An exposed tryptophan on a helix marks this site on an N-acetyltransferase, with a tyrosine and an aspartate beside it and a strand and an arginine-bearing loop nearby. The binder is a nanobody. All structures and outcomes here are computed, not measured.

Target sequence: MATEFSDQTDASRYAMHVDGELVGVLDYRILGDSISLTRAFTVPHHRGKGYAAQLVEYAVGEIEKGGTLRIVPMCWYVADWFEAHPDRAALLQRRAG

Starting nanobody: QVQLVESGGGLVQAGGSLRLSCAASGRLDDDYRVGWFRQAPGKERESVAAISWGFGVTHYADSVKGRFTISRDNSKNTVYLQMNSLKPEDTAVYYCAAVDADYSSDRDEYDYWGQGTQVTVSS

Predicted complex (target, then binder):
């Protein structure tokens, strides 16, 4: 099983592929010093396998490594993810510079 | 696709309790979010409570906090709304709703809806 994560910047989304098949996306919008995570979508026949949570974990990790953007969890799923991971809450209050 | 059937509504005196059930005909897995909504005559439908199936995170409208509890039973594929200390203003049709892994910014955007169950709280 080959799991691949990517940032599809032309489409403004993070994507997850398993064995070459797209299984989910996480849409974003960057405005100023923040990145809004606006929609989490898992392809119907790939649901129930924990892919949405894995993709959020990937995206949050990439944003953290990127240095400065503050996360705005517009998507209900992402908002609940942060409630379940309070140790990552600093990323919601991050300031540029 | 999920079909949702609510039950447990009825007539109760103010101060009483009811437990609503929402039985799902399809699989509710970790990607689902399930919510309870209500609509009183002449009013807009409003969110009452929600639970993230996978995370177990719960949310409540301010008007019901401390009185209502949402919970789930994975083995029965069922979500419950325990309603205590009921008031006449809780009178409404209560709807169960669900969305699976297509989450947006609109907390009221759900894909699957039950037909509703009437709750009437008499003074």
């Amino acid at each position: 099983m080959a799991t691949e994560f990517s940032d599809q910047t032309d489409a403004s989304r993070y994507a997850m592929h398993v064995d070459g098949e797209l299984v989910g996306v996480l849409d974003y919008r960057i405005l100023g010093d923040s990145i809004s995570l606006t929609r989490a979508f898992t392809v119907p026949h790939h649901r129930g396998k924990g892919y949405a949570a894995q993709l959020v974990e990937y995206a949050v990790g990439e944003i953290e490594k990127g240095g400065t953007l503050r996360i705005v969890p517009m998507c209900w799923y992402v908002a609940d993810w942060f409630e379940a991971h309070p140790d990552r809450a600093a990323l919601l209050q991050r300031r540029a510079g | 696709q999920v079909q949702l059937v609510e039950s447990g509504g009825g007539l109760v005196q103010a101060g009483g309790s009811l437990r609503l059930s929402c039985a799902a005909s399809g699989r509710l897995d970790d990607d689902y979010r399930v919510g309870w909504f209500r609509q009183a005559p002449g009013k807009e439908r409003e969110s009452v409570a929600a639970i993230s199936w996978g995370f177990g995170v719960t949310h409540y409208a301010d008007s019901v906090k401390g009185r209502f509890t949402i919970s789930r039973d994975n083995s029965k594929n069922t979500v419950y709304l325990q309603m205590n200390s009921l008031k006449p203003e809780d009178t409404a049709v209560y709807y169960c709703a669900a969305v699976d892994a297509d989450y947006s910014s609109d907390r009221d955007e759900y894909d699957y809806w039950g037909q509703g169950t009437q709750v009437t709280v008499s003074s």

Numbering runs sequentially along each chain, without an antibody scheme. At the start, the nanobody's CDR1 loop meets target Gly48 and Trp76, CDR2 covers the helix around target Asp80, and CDR3 follows the target strand from Arg39 to Thr42. Each candidate makes its swaps in the best design so far.

## Positions 52 and 103

What happens with S52N+Y103Q, which puts amides in CDR2 and CDR3? The candidate comes out behind in the prediction. Binder Asn52 keeps serine's hydrogen bond to target Asp80. Binder Tyr103 lay against target Ala40, Cys75 and Tyr77, but glutamine finds no lasting partner, and CDR3 loses its backbone bonds to the strand. The damage seems to lie in CDR3, though neither swap is tested alone.

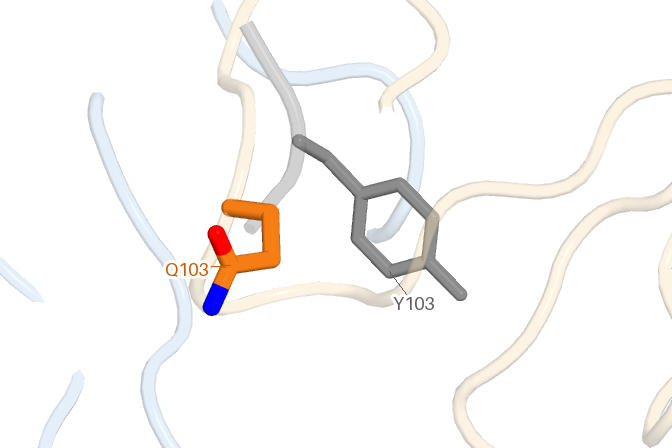
Y103Q, with the old binder laid onto the new pose, shows the old side chain in gray and the new in orange, with no target residue (blue in other close-ups) near enough to draw. Only one of the repeated predictions is pictured each time, with dashes for its possible hydrogen bonds; the text counts only contacts that most of the models share.

## Tyrosine at 33

Does CDR1 benefit from the ring that R33Y brings? The swap is predicted to diminish binding. Arginine rested on target Trp76, while tyrosine also reaches Tyr77 and hydrogen-bonds to Asp80 and the Trp76 backbone. However, the pose shifts and binder Asp31, Ser52 and Asp100 lose hydrogen bonds, which probably outweighs the local gain.

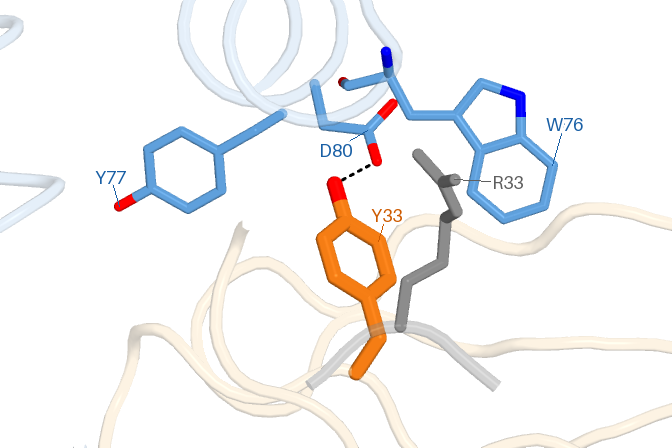
R33Y is shown with target Trp76, Tyr77 and Asp80.

## Aspartate at 33

What about reversing that charge with R33D? The modelled interaction gets much weaker, and the nanobody can no longer be placed reliably. Aspartate plausibly lacks arginine's reach across target Trp76 and may be repelled by target Asp80.

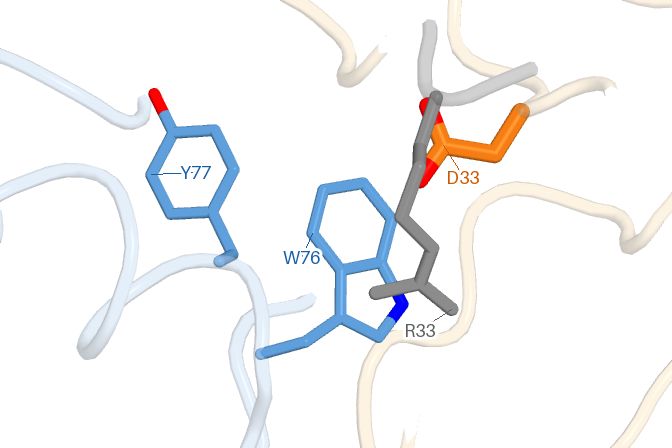
R33D appears beside target Trp76 and Tyr77.

## Position 55

How does F55N, a smaller, polar residue in CDR2, fare? It is expected to reduce affinity sharply. Binder Phe55 nestled among target Tyr77, Asp80, Trp81 and Ala84, and with asparagine no dependable pose emerges. An amide is probably a poor cover for this largely nonpolar patch.

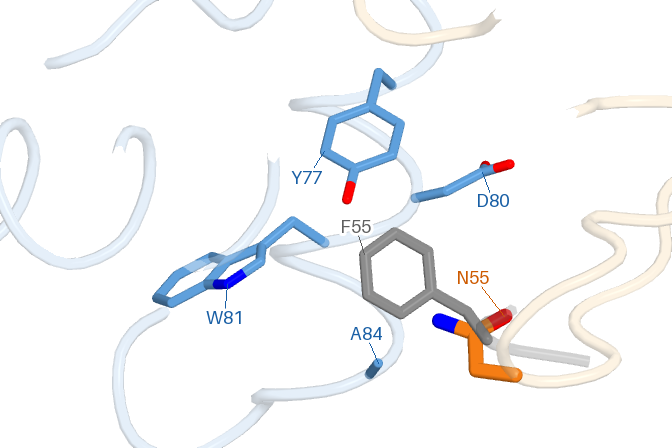
F55N is laid onto the earlier pose, with target Tyr77, Asp80, Trp81 and Ala84.

## Positions 100 and 101

What follows when D100R+A101G reverses a charge and removes a methyl group in CDR3? The candidate comes out ahead in the prediction and becomes the best design so far. Binder Asp100 had a salt bridge to target Arg47, and binder Ala101 a backbone bond to target Thr42. Their replacements only graze the surface.

Other residues find new partners. Binder Asp31 leaves target Gly48 to hydrogen-bond with Tyr77, binder Val57 reaches target Ala84, and binder Asp102 gives up target Arg39 and pairs with the Thr42 backbone. Glycine's flexibility may permit this rearrangement, but the effects of the two swaps cannot be separated.

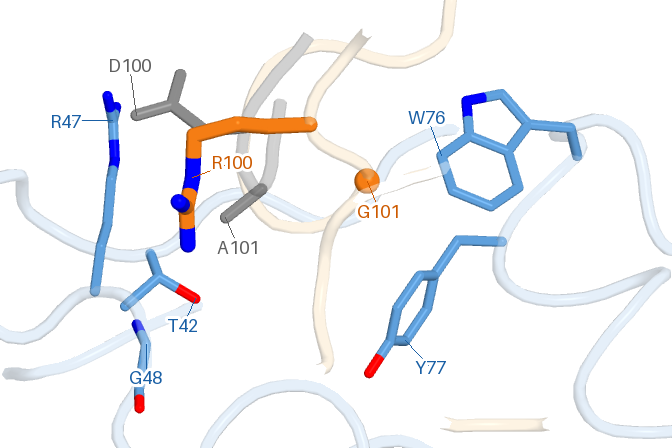
D100R+A101G is shown with target Thr42, Arg47, Gly48, Trp76 and Tyr77.

## Position 31

Is a longer acid in CDR1, D31E, a closer fit? The modelled interaction gets weaker. Aspartate touched and hydrogen-bonded to target Tyr77, whereas glutamate turns to target Thr42 and Ala52. Binder Asp102 loses its hold on Thr42, suggesting that the acids compete for that spot.

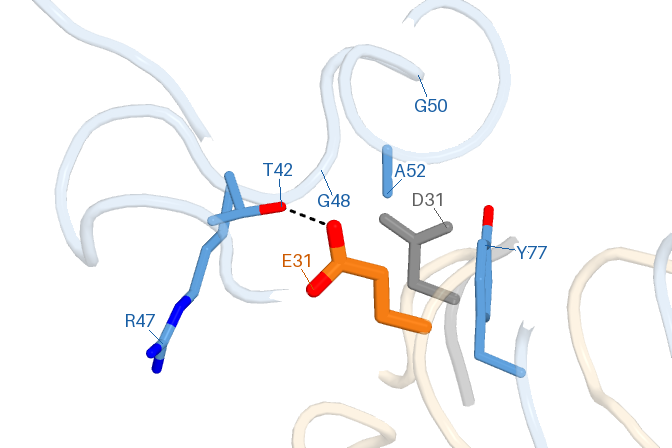
D31E appears among target residues including Thr42, Ala52 and Tyr77.

## Positions 32 and 57

How does Y32D+V57I, spanning CDR1 and CDR2, compare? It is predicted to diminish binding. Binder Ile57 covers target Asp80, Glu83 and Ala84 just as valine did, while binder Asp32 loses tyrosine's light touch on target Trp76. CDR3 trades contacts, with Gly101 replacing Asp102 at target Thr42, and binder Asp31 loses its bond to target Tyr77. The missing ring may have supported these loops, though either swap could contribute.

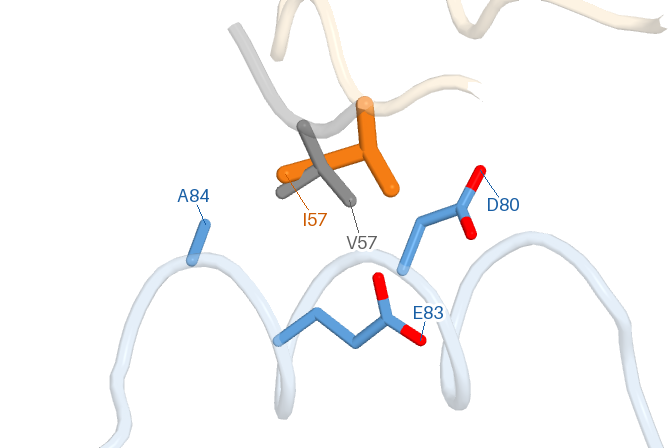
V57I is shown against target Asp80, Glu83 and Ala84.

## Methionine at 101

What does a long side chain in CDR3, G101M, do? This candidate comes out behind in the prediction. Glycine skimmed target Ala40, Trp76 and Tyr77, and methionine settles against Tyr77. The contacts do not explain the decline, although the loop may need glycine's freedom to bend.

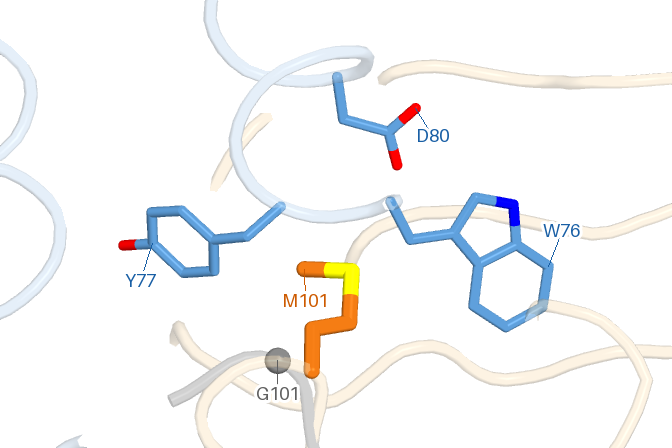
G101M appears with target Trp76, Tyr77 and Asp80.

## Positions 99 and 102

Where does V99I+D102T, which removes an acid from CDR3, lead? The modelled interaction gets far weaker. Binder Ile99 brushes target Trp76 as valine did. Binder Asp102 engaged target Thr42, Arg47 and Gly48, but threonine lies on Trp76 in a shifted pose, and binder Asp31 leaves target Tyr77. Losing the acid's anchorage is the likelier cause, though it is not isolated.

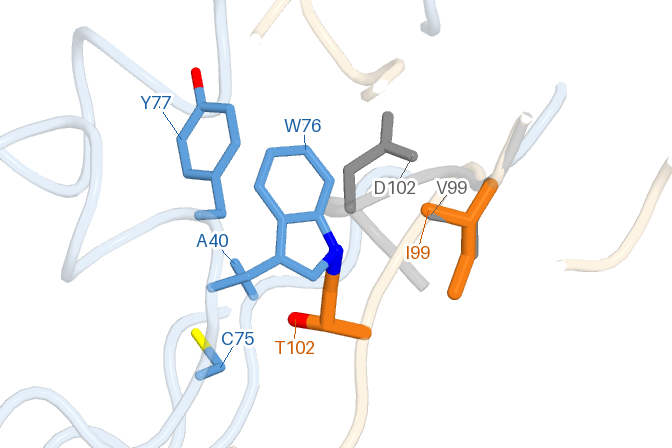
V99I+D102T is shown with the old binder laid onto the new pose, near target Ala40, Cys75, Trp76 and Tyr77.

## Positions 33 and 104

Do threonines in CDR1 and CDR3, R33T+S104T, suit the site? They are expected to reduce affinity greatly, and no trustworthy pose remains. Binder Ser104 only skirted target Arg39 and Ala40, while binder Arg33 lay on target Trp76. Given the earlier swaps at 33, losing arginine is the main suspect.

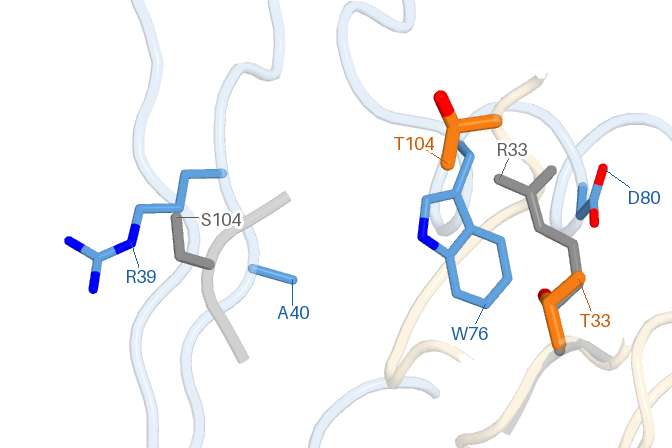
R33T+S104T is laid onto the earlier pose, with target Arg39, Ala40, Trp76 and Asp80.

## Positions 100 and 102

What if CDR3 keeps its charges but changes shape, with R100K+D102E? The candidate comes out far behind in the prediction. Lysine leans on target Arg47, which arginine only grazed. Glutamate abandons aspartate's place at target Thr42 for Phe41 and a salt bridge with Arg39, and binder Asp31 returns from target Tyr77 to Gly48. This resembles the starting arrangement, so charge alone does not seem to hold the newer one.

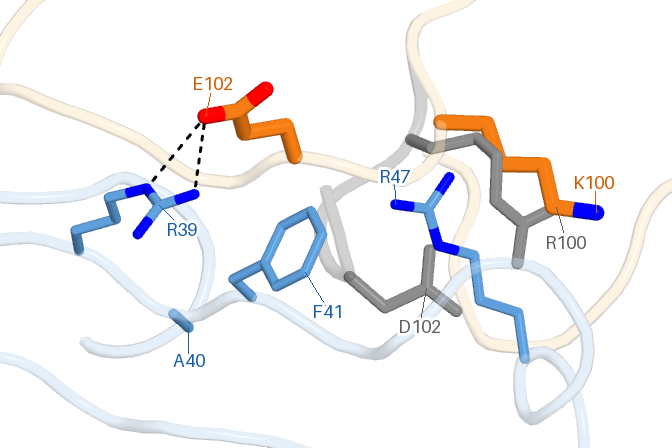
R100K+D102E is shown with the old binder laid onto the new pose, beside target Arg39, Ala40, Phe41 and Arg47.

## Positions 102 and 105

How does the same glutamate fare with another CDR3 acid, in D102E+S105D? The pair is predicted to diminish binding. Glutamate now keeps aspartate's contacts with target Thr42, Arg47 and Gly48, and binder Asp105, like serine, stays at the fringe near target Thr38. Binder Asp31 and Val57 sit less snugly on target Tyr77 and Ala84 respectively, which may explain the cost.

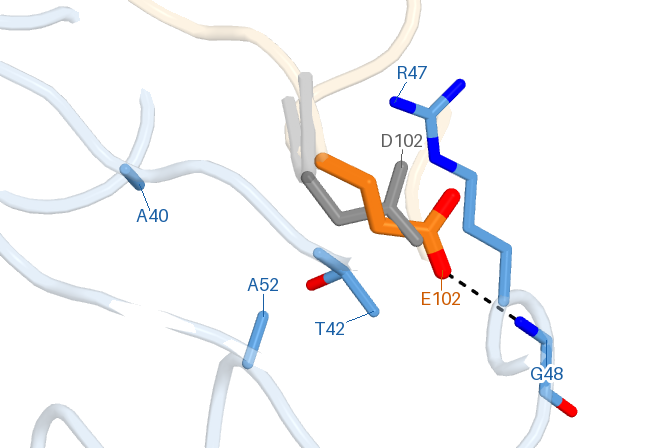
D102E appears with target Ala40, Thr42, Arg47, Gly48 and Ala52.

## Serine at 103

What comes of trimming a CDR3 ring with Y103S? The swap is expected to enhance affinity, and it is carried forward. Tyrosine by now lay against target Phe41 and Arg47, which serine hardly reaches. Its binder neighbour Asp102, however, gains contact with target Ala40 and Ala52. A smaller side chain probably lets that aspartate seat more closely.

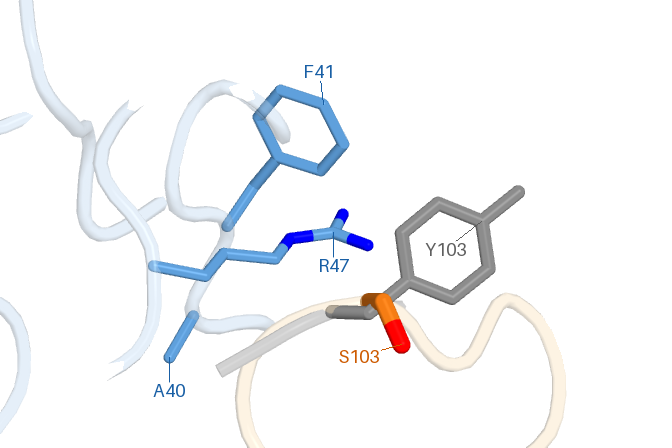
Y103S is shown with target Ala40, Phe41 and Arg47.

## Tryptophan at 32

Would a larger ring in CDR1, Y32W, make a difference? The modelled interaction gets much weaker. Both rings make only glancing contact with target Trp76, so the interface offers no explanation. Tyrosine may matter for the shape of the nanobody's own loops.

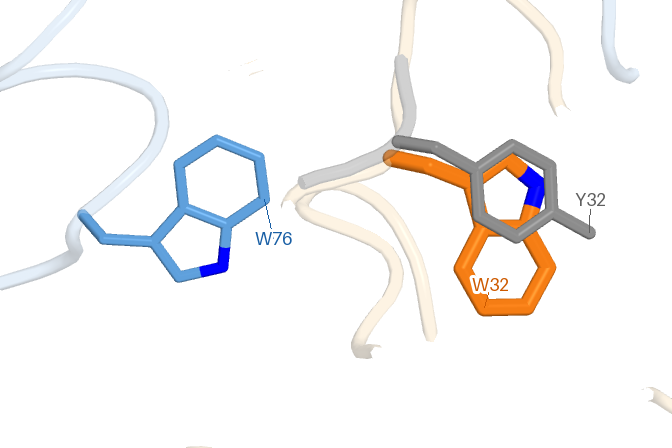
Y32W appears next to target Trp76.

## Position 29

What is the effect of dropping a CDR1 charge with D29S? It is predicted to diminish binding markedly. Aspartate sat against target Gly48, which serine scarcely meets. Binder Asp31 also loses its bond to target Tyr77, and binder Val99 and Asp102 loosen from target Trp76 and Ala40 respectively. Binder Asp29 therefore seems to help position both loops.

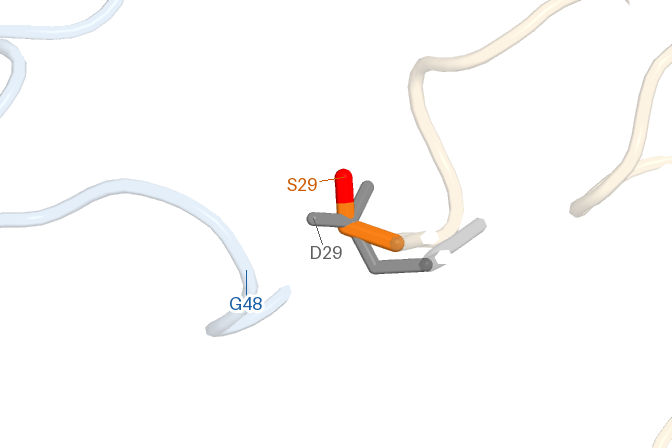
D29S is shown beside target Gly48.

## Positions 32 and 106

Does the tryptophan behave differently with a longer CDR3 acid, in Y32W+D106E? The candidate comes out far behind in the prediction. Binder Trp32 again just brushes target Trp76, and neither acid at 106 has a stable target partner. Y32W alone was enough for a large decline, and D106E does not rescue it.

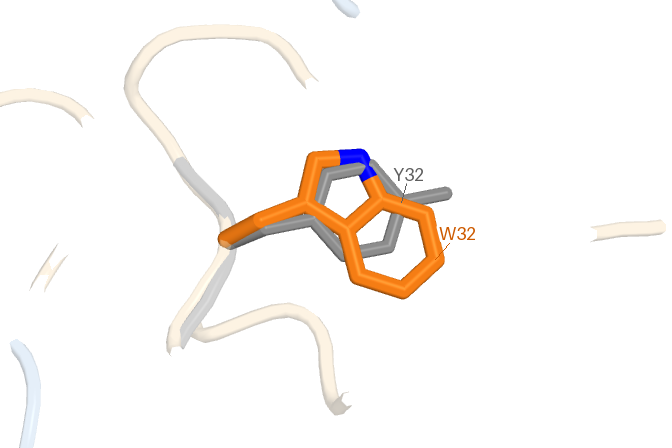
Y32W is shown with no target residue close enough to draw.

## Positions 100 and 108

What do aromatic rings in CDR3, R100W+D108Y, bring? They are expected to reduce affinity substantially. Binder Arg100 now rests on target Arg47 despite their like charges, and position 108 stays off the target with either residue. Tryptophan removes that repulsion and spreads over target Phe41, Thr42 and Arg47, but binder Asp102 loses its backbone bond and close fit with Thr42. The bulky ring probably displaces a more useful contact, though it is not tested alone.

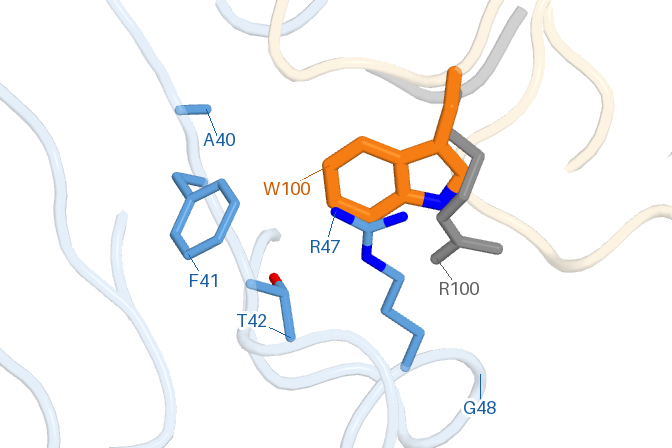
R100W appears with target Ala40, Phe41, Thr42, Arg47 and Gly48.

## What the predictions favor

The best design overall carries D100R+A101G+Y103S. It comes out far ahead of the start in the prediction, with a confidently modelled interface.

Final nanobody: QVQLVESGGGLVQAGGSLRLSCAASGRLDDDYRVGWFRQAPGKERESVAAISWGFGVTHYADSVKGRFTISRDNSKNTVYLQMNSLKPEDTAVYYCAAVRGDSSSDRDEYDYWGQGTQVTVSS

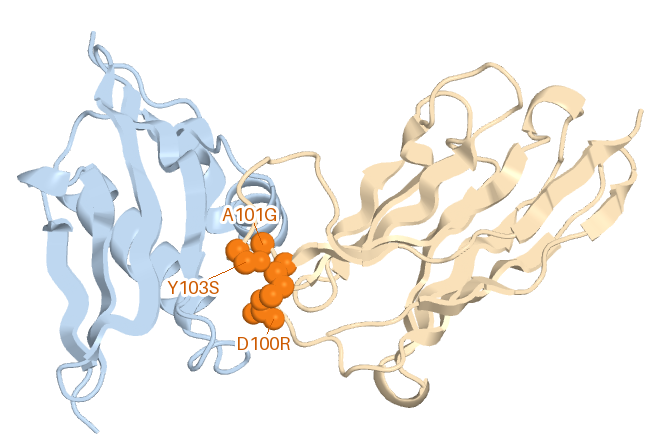
The whole final complex is shown with the target in pale blue, the binder in pale orange and the side chains that differ from the start as orange spheres.

On the target helix, the predictions favor an aromatic binder Phe55 against Tyr77 and Trp81, and a long, positive binder Arg33 across Trp76. Binder Ser52 and His59 supply hydrogen bonds to target Asp80, with the nonpolar Val57 alongside. In CDR1, short acids are favored, Asp29 at target Gly48 and Asp31 at target Tyr77, and so is binder Tyr32 despite its slight contact.

At the target strand, the modelled interface centres on binder Asp102, which hydrogen-bonds to target Thr42 and fits against Ala40, Phe41 and Ala52. It fares best flanked by the small Gly101 and Ser103. The predictions argue against lengthening the acids at 31 and 102, putting short polar residues at 33 or 55, and adding bulk at 32, 100 or 101, although the evidence at 100 and 102 comes from paired swaps. Above all, they disfavor new contacts that pull binder Asp31 away from target Tyr77 or binder Asp102 away from target Thr42.